Client: The target is a GNAT family N-acetyltransferase, with this sequence: MSERWVIHLPAAADDLRSAQRLARVVAHWAHVLPQLDPGGTTVSAEDDQNVRHWVFCDRLLPGGQRCLLWPDHDGDCARRPRRR

The starting minibinder is: NNVDVTKMSRREAIRYIKDGLEIRVRELEQTLSEMDPGDGDYIEETEFIIENTKALIRKLKRILAQ

Consultant: All structures and binding effects here are predictions, not measurements, and may be mistaken.

Client: The first round changes binder Leu28 to Ser, in helix 1. What happens?

Consultant: It ranks worse, so the starting design remains the template. Leu28 only grazes target His28, yet with serine the binder cannot be placed reliably on the target. That faint contact hardly explains the result, though serine's lower preference for helices may contribute.

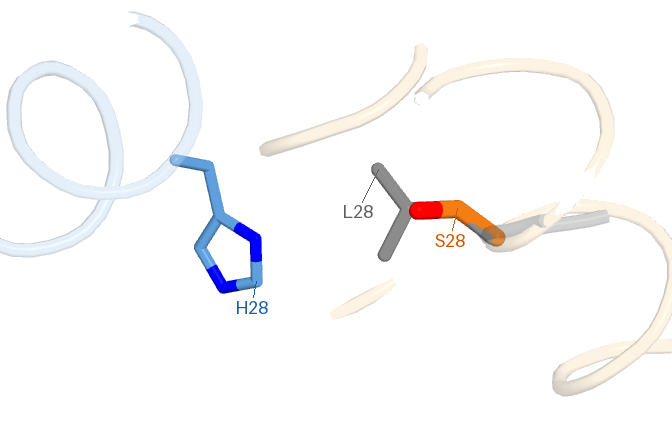
Binder Leu28 to Ser, overlaid on the earlier pose, with the old side chain gray, the new one orange and target His28 blue. In every panel, a dashed line is a polar contact in that particular model; a bond that most other predictions lack is treated as absent in the text.

Client: What about binder Ile49 to Trp, in helix 2?

Consultant: That is a poorer predicted binder and is dropped. Ile49 rests against target Val25 and His28, whereas the tryptophan variant has no dependable binding arrangement. The large indole ring probably does not fit the space that isoleucine occupies.

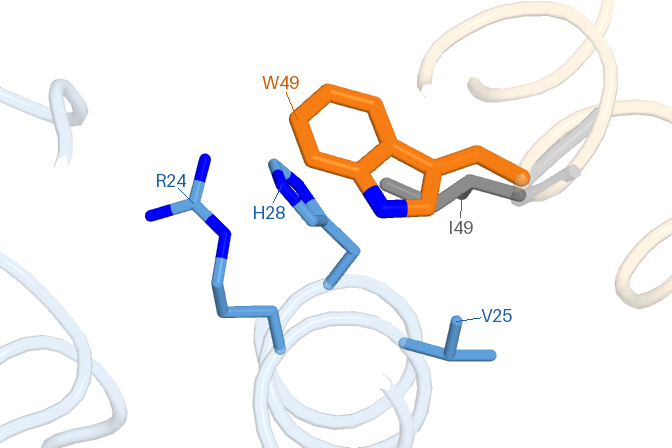
Binder Ile49 to Trp, with target Arg24, Val25 and His28.

Client: And binder Ile17 to Val, in helix 1?

Consultant: The predicted effect is negative, and the template stands. Ile17 just brushes target Val32, and with valine the binder's placement becomes uncertain. The contacts do not show why losing a single carbon matters.

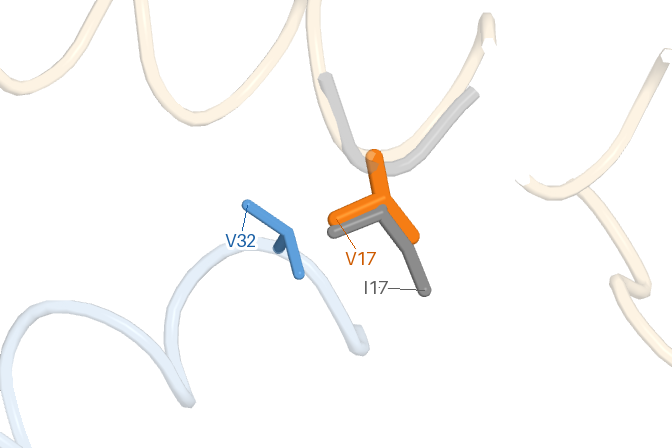
Binder Ile17 to Val, with target Val32.

Client: How does binder Asp39 to Glu fare, in the loop between the helices?

Consultant: It ranks better and becomes the template. Asp39 scarcely reaches target Pro81 and Arg82, while Glu39 lies against Arg82 and forms a salt bridge with it. The extra methylene seems to bring the negative charge within reach. Nearby, binder Asp36 gains a salt bridge and a backbone-to-backbone hydrogen bond with target Arg82, and the backbones of binder Glu34 and target Arg84 also pair up.

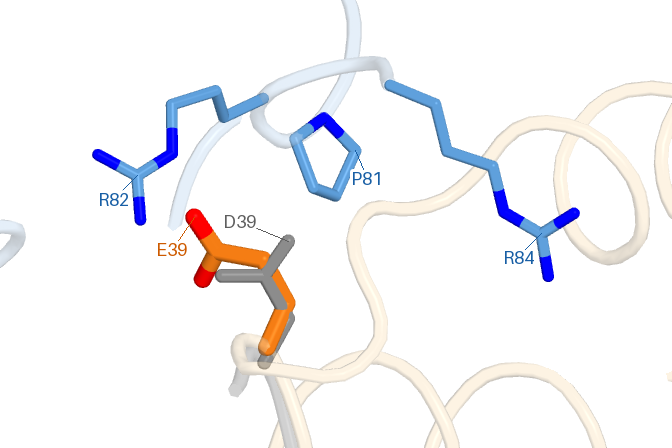
Binder Asp39 to Glu, with target Pro81, Arg82 and Arg84.

Client: This round combines binder Val5 to Ile, in the N-terminal loop, with Glu45 to Asp, in helix 2. What is the result?

Consultant: The pair is predicted to be beneficial, and both are carried forward. Ile5 sits against target Leu33, as valine did. Glu45 has salt bridges to target Arg21 and Arg24; the shorter Asp45 keeps the one to Arg24, nestles against that residue and still touches target Trp70. Binder Glu44 loses its bridge to target Arg21. A snugger fit may outweigh the lost charge pairs, but neither mutation can be credited alone.

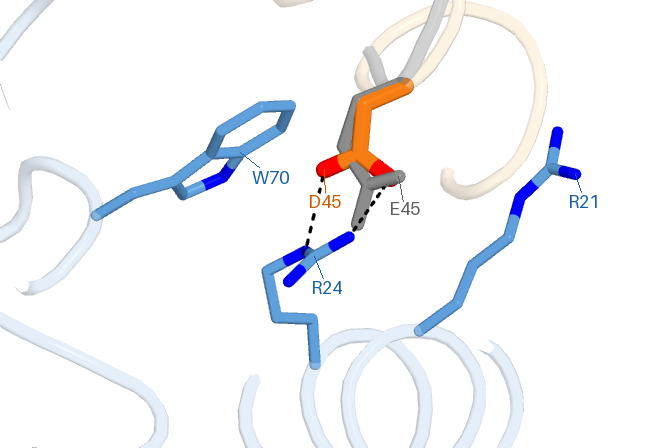
Binder Glu45 to Asp, with target Arg21, Arg24 and Trp70.

Client: What does binder Gly20 to Lys do, in helix 1?

Consultant: By the model, this design is more likely to bind, and it takes over as the template. Glycine has almost no contact with target Val32, whereas lysine leans on it, presumably through its hydrocarbon stem. Replacing glycine may also steady the helix. Elsewhere, binder Asn1 now meets target Pro34, and binder Asp4 hydrogen-bonds to target Gln35.

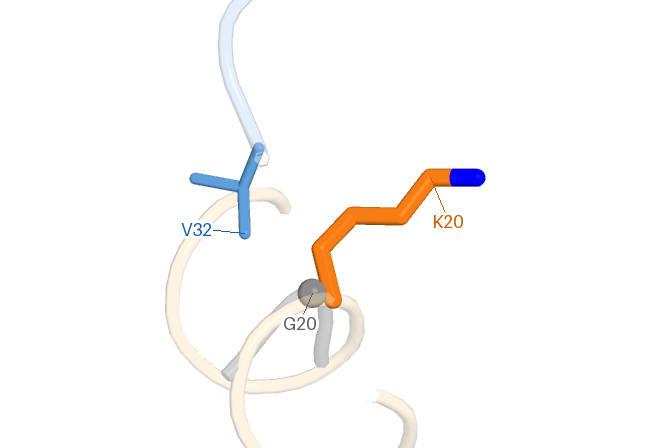
Binder Gly20 to Lys, with target Val32.

Client: And binder Val3 to Glu, in the N-terminal loop?

Consultant: It is predicted to be neutral and is not adopted. The backbone of Val3 hydrogen-bonds to target Gln35, while Glu3 only skims target Pro34 and Gln35. Binder Asn1 leaves Pro34, and binder Glu34 loses its salt bridge to target Arg80, which suggests these contacts count for little here.

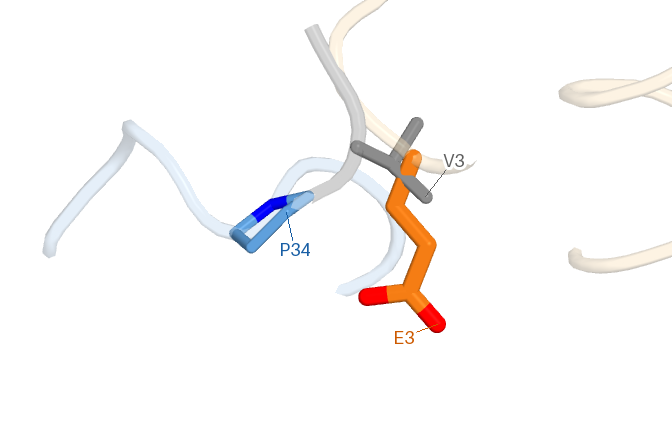
Binder Val3 to Glu, with target Pro34.

Client: What comes of binder Met35 to Leu, in the connecting loop?

Consultant: The variant ranks worse, so methionine stays. Both side chains lie against target Pro81, and the only loss is the distant contact of binder Asn1 with target Pro34. That leaves the result largely unexplained, although flexible methionine may follow the proline ring better than branched leucine.

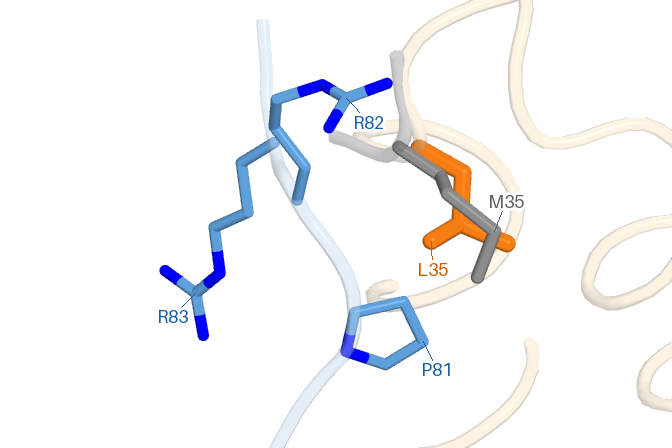
Binder Met35 to Leu, with target Pro81, Arg82 and Arg83.

Client: Binder Ile17 to Val comes up again, now on the current template. How does it do?

Consultant: It ranks about the same, and isoleucine is retained. Either residue makes only glancing contact with target Val32 and Leu33. The same mutation is predicted to be deleterious in the starting design, so the intervening changes may have made the interface more tolerant.

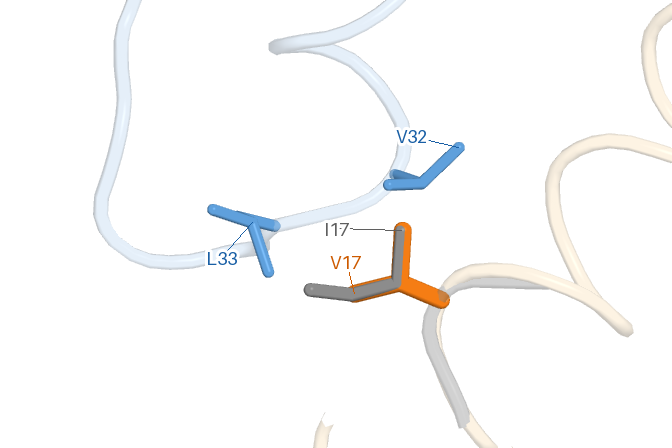
Binder Ile17 to Val, with target Val32 and Leu33.

Client: What about binder Leu28 to Phe, in helix 1?

Consultant: The predicted effect is negative, so leucine remains. Phenylalanine presses on target His28, which leucine hardly reaches, and binder Arg24 gains contact with target Val32. However, binder Asn1 and Asp36 lose touch with target Pro34 and Arg83 respectively, and binder Glu39 loses its hydrogen bond to the backbone of target Arg82. The ring may gain local contact at the cost of shifting the binder.

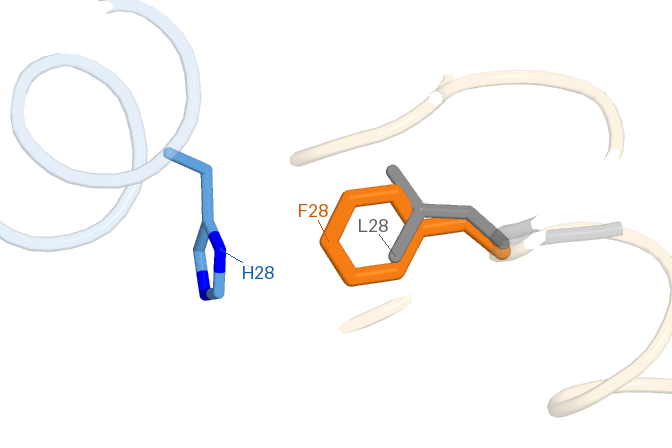
Binder Leu28 to Phe, with target His28.

Client: How does binder Tyr42 to Ser turn out, in helix 2?

Consultant: It is a far poorer predicted binder and is discarded. Tyr42 lies against target Trp70 and Pro81 and hydrogen-bonds to the Trp70 backbone; serine keeps only the Pro81 contact. The backbone bonds from binder Glu34 and Asp36 to target Arg84 and Arg82 disappear too, as does binder Asn1's contact with target Pro34. Tyrosine appears to be an anchor that also positions the connecting loop.

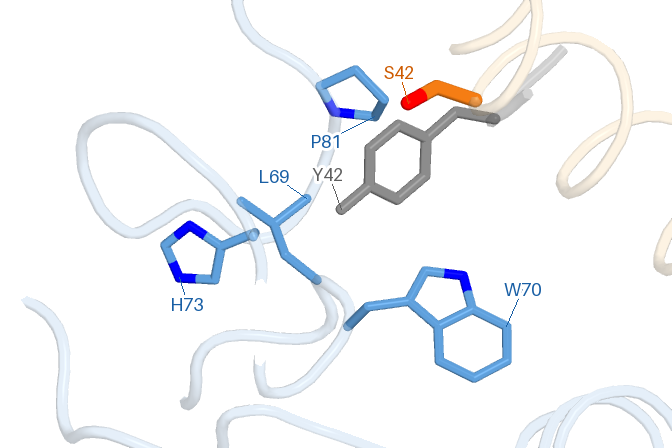
Binder Tyr42 to Ser, with target Leu69, Trp70, His73 and Pro81.

Client: And the binder's own Arg24 to Glu, in helix 1?

Consultant: That ranks far worse, leaving the template unchanged. Arginine lies along target His28 and His31 and hydrogen-bonds to both the side chain and backbone of His28. Glutamate retains only hydrogen bonding to that side chain. Binder Glu34 also loses its bridge to target Arg80, and binder Glu39 its bond to the target Arg82 backbone. Negative charge may be unwelcome here, though this round alone cannot separate that from the loss of arginine.

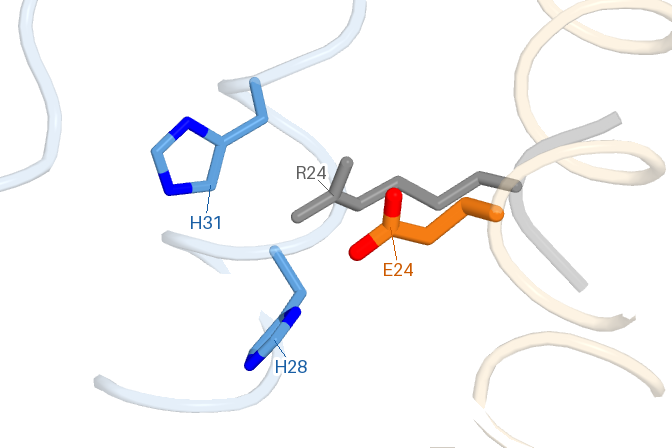
Binder Arg24 to Glu, with target His28 and His31.

Client: What happens with binder Tyr42 to Phe and Leu56 to His together, both in helix 2?

Consultant: The model makes this design much less likely to bind, and neither mutation is kept. Phe42 contacts target Leu69 as well as Trp70 and Pro81, but lacks the hydroxyl that bonds to the Trp70 backbone. His56 rests on target Trp29 as leucine does, but is more polar. Binder Asn1 and Asp45 lose their packing against target Pro34 and Arg24 respectively. Either mutation, or both, could be responsible.

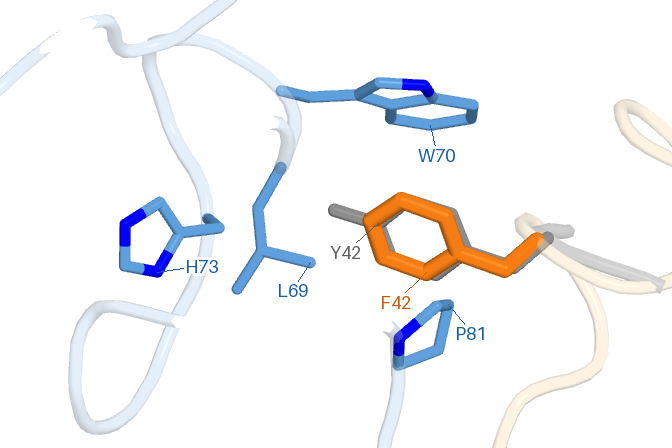
Binder Tyr42 to Phe, with target Leu69, Trp70, His73 and Pro81.

Client: What about binder Arg24 to Ser?

Consultant: The predicted effect is positive, and this becomes the template. Serine hydrogen-bonds to target His28 and gives up arginine's other contacts, while binder Asn1 leaves target Pro34. In exchange, binder Leu28 and Thr53 settle against His28, and binder Ile49 against target Arg24. A small, neutral residue may let both helices sit closer. Since arginine is dispensable, glutamate's poor showing more likely reflects its charge.

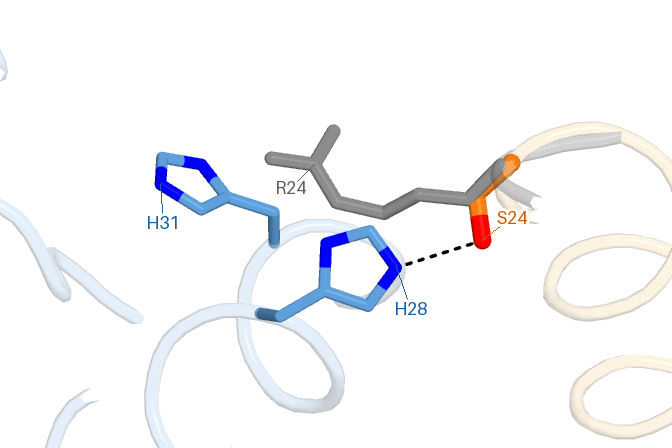
Binder Arg24 to Ser, with target His28 and His31.

Client: How does binder Asp45 to Gly fare, in helix 2?

Consultant: It is predicted to be deleterious, so aspartate stays. Asp45 touches target Trp70 and Arg24 and forms a salt bridge with the latter, while glycine makes no lasting contact. A new contact between binder Asn52 and target Val25 apparently cannot compensate, and glycine may also loosen the helix.

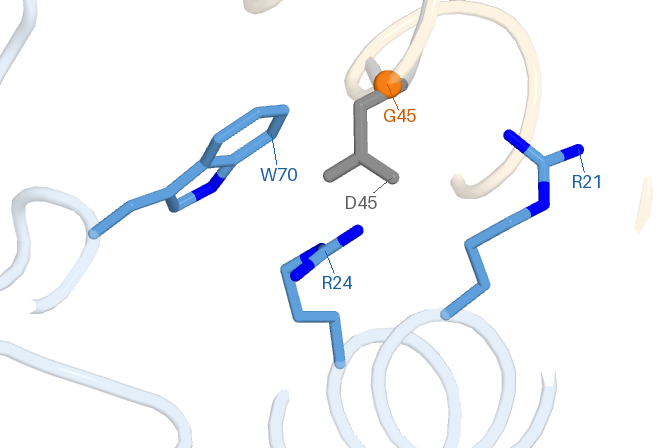
Binder Asp45 to Gly, with target Arg21, Arg24 and Trp70.

Client: And binder Asp4 to Val, in the N-terminal loop?

Consultant: This one ranks worse and is set aside. Asp4 hydrogen-bonds to target Gln35, which valine merely brushes. A nonpolar side chain cannot accept that bond, which is the likely cost.

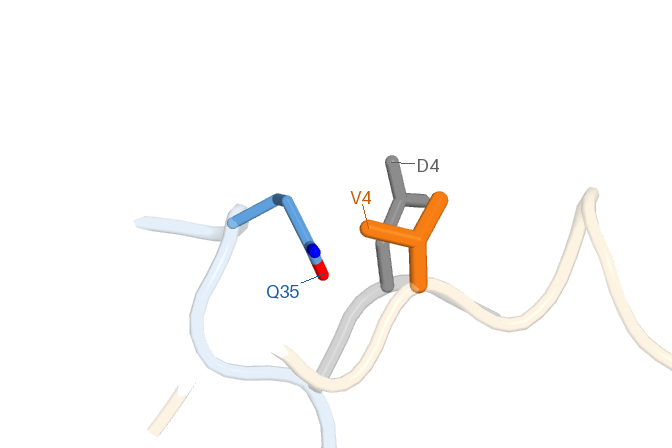
Binder Asp4 to Val, with target Gln35.

Client: What does binder Tyr42 to Val do?

Consultant: The predicted effect is strongly negative, and tyrosine remains. In this template Tyr42 contacts target Leu69, Trp70 and Pro81 and bonds to the Trp70 backbone. With valine, no trustworthy complex emerges. A short hydrophobic side chain seems unable to span these target loops.

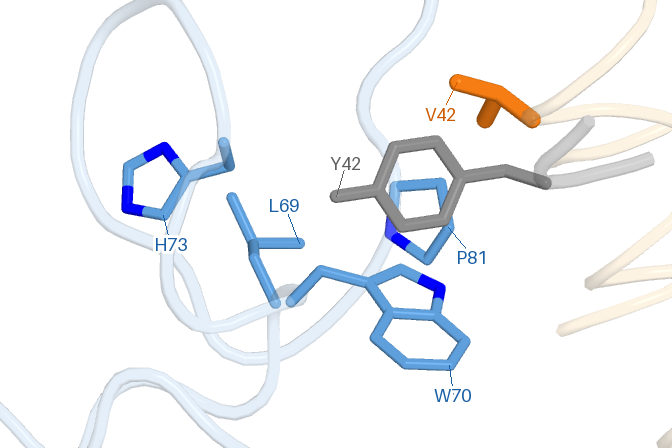
Binder Tyr42 to Val, with target Leu69, Trp70, His73 and Pro81.

Client: What about binder Asp36 to Arg, in the connecting loop?

Consultant: It is a poorer predicted binder, so the template holds. Asp36 lies against target Arg82, and their backbones hydrogen-bond. Arg36 touches target Arg82, Arg83 and Arg84, but loses that bond and puts positive charge beside Arg82. Binder Glu39 also loses its packing and hydrogen bond with Arg82. Repulsion probably outweighs the broader contact.

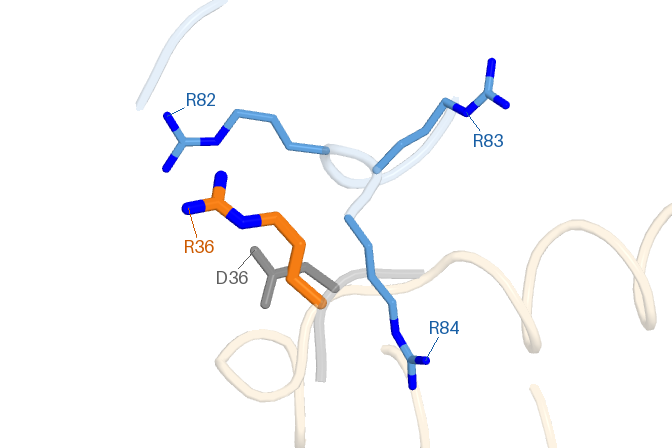
Binder Asp36 to Arg, with target Arg82, Arg83 and Arg84.

Client: Which design is best overall?

Consultant: The one carrying Val5 to Ile, Gly20 to Lys, Arg24 to Ser, Asp39 to Glu and Glu45 to Asp. It ranks far better than the start, and its interface is predicted with confidence. Its sequence is: NNVDITKMSRREAIRYIKDKLEISVRELEQTLSEMDPGEGDYIEDTEFIIENTKALIRKLKRILAQ

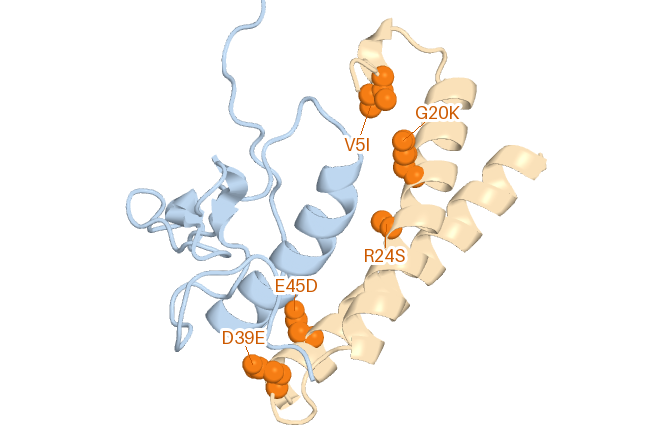
The final complex, with the target pale blue, the binder pale orange and side chains that differ from the start as orange spheres.

Client: So what does this target want from a binder?

Consultant: The predictions favor tyrosine at binder position 42, with its ring against target Leu69, Trp70 and Pro81 and a hydrogen bond to the Trp70 backbone. They also favor acidic residues facing the target's arginines: binder Glu39 and Asp36 at target Arg82, and binder Asp45 at target Arg24. Beside target Pro81, binder Met35 is preferred to leucine.

Along the target stretch from Val25 to Leu33, the modelled interface relies on aliphatic contacts from binder Ile5, Lys20, Leu21, Leu28, Ile49 and Leu56, though not all are tested individually. Small, neutral Ser24 on the binder suits target His28, and binder Asp4 offers target Gln35 a hydrogen bond.

On the binder, the predictions argue against small replacements for Tyr42, negative charge at 24, positive charge at 36, bulky aromatics at 28 or 49, serine at 28, valine at 4 and glycine at 45.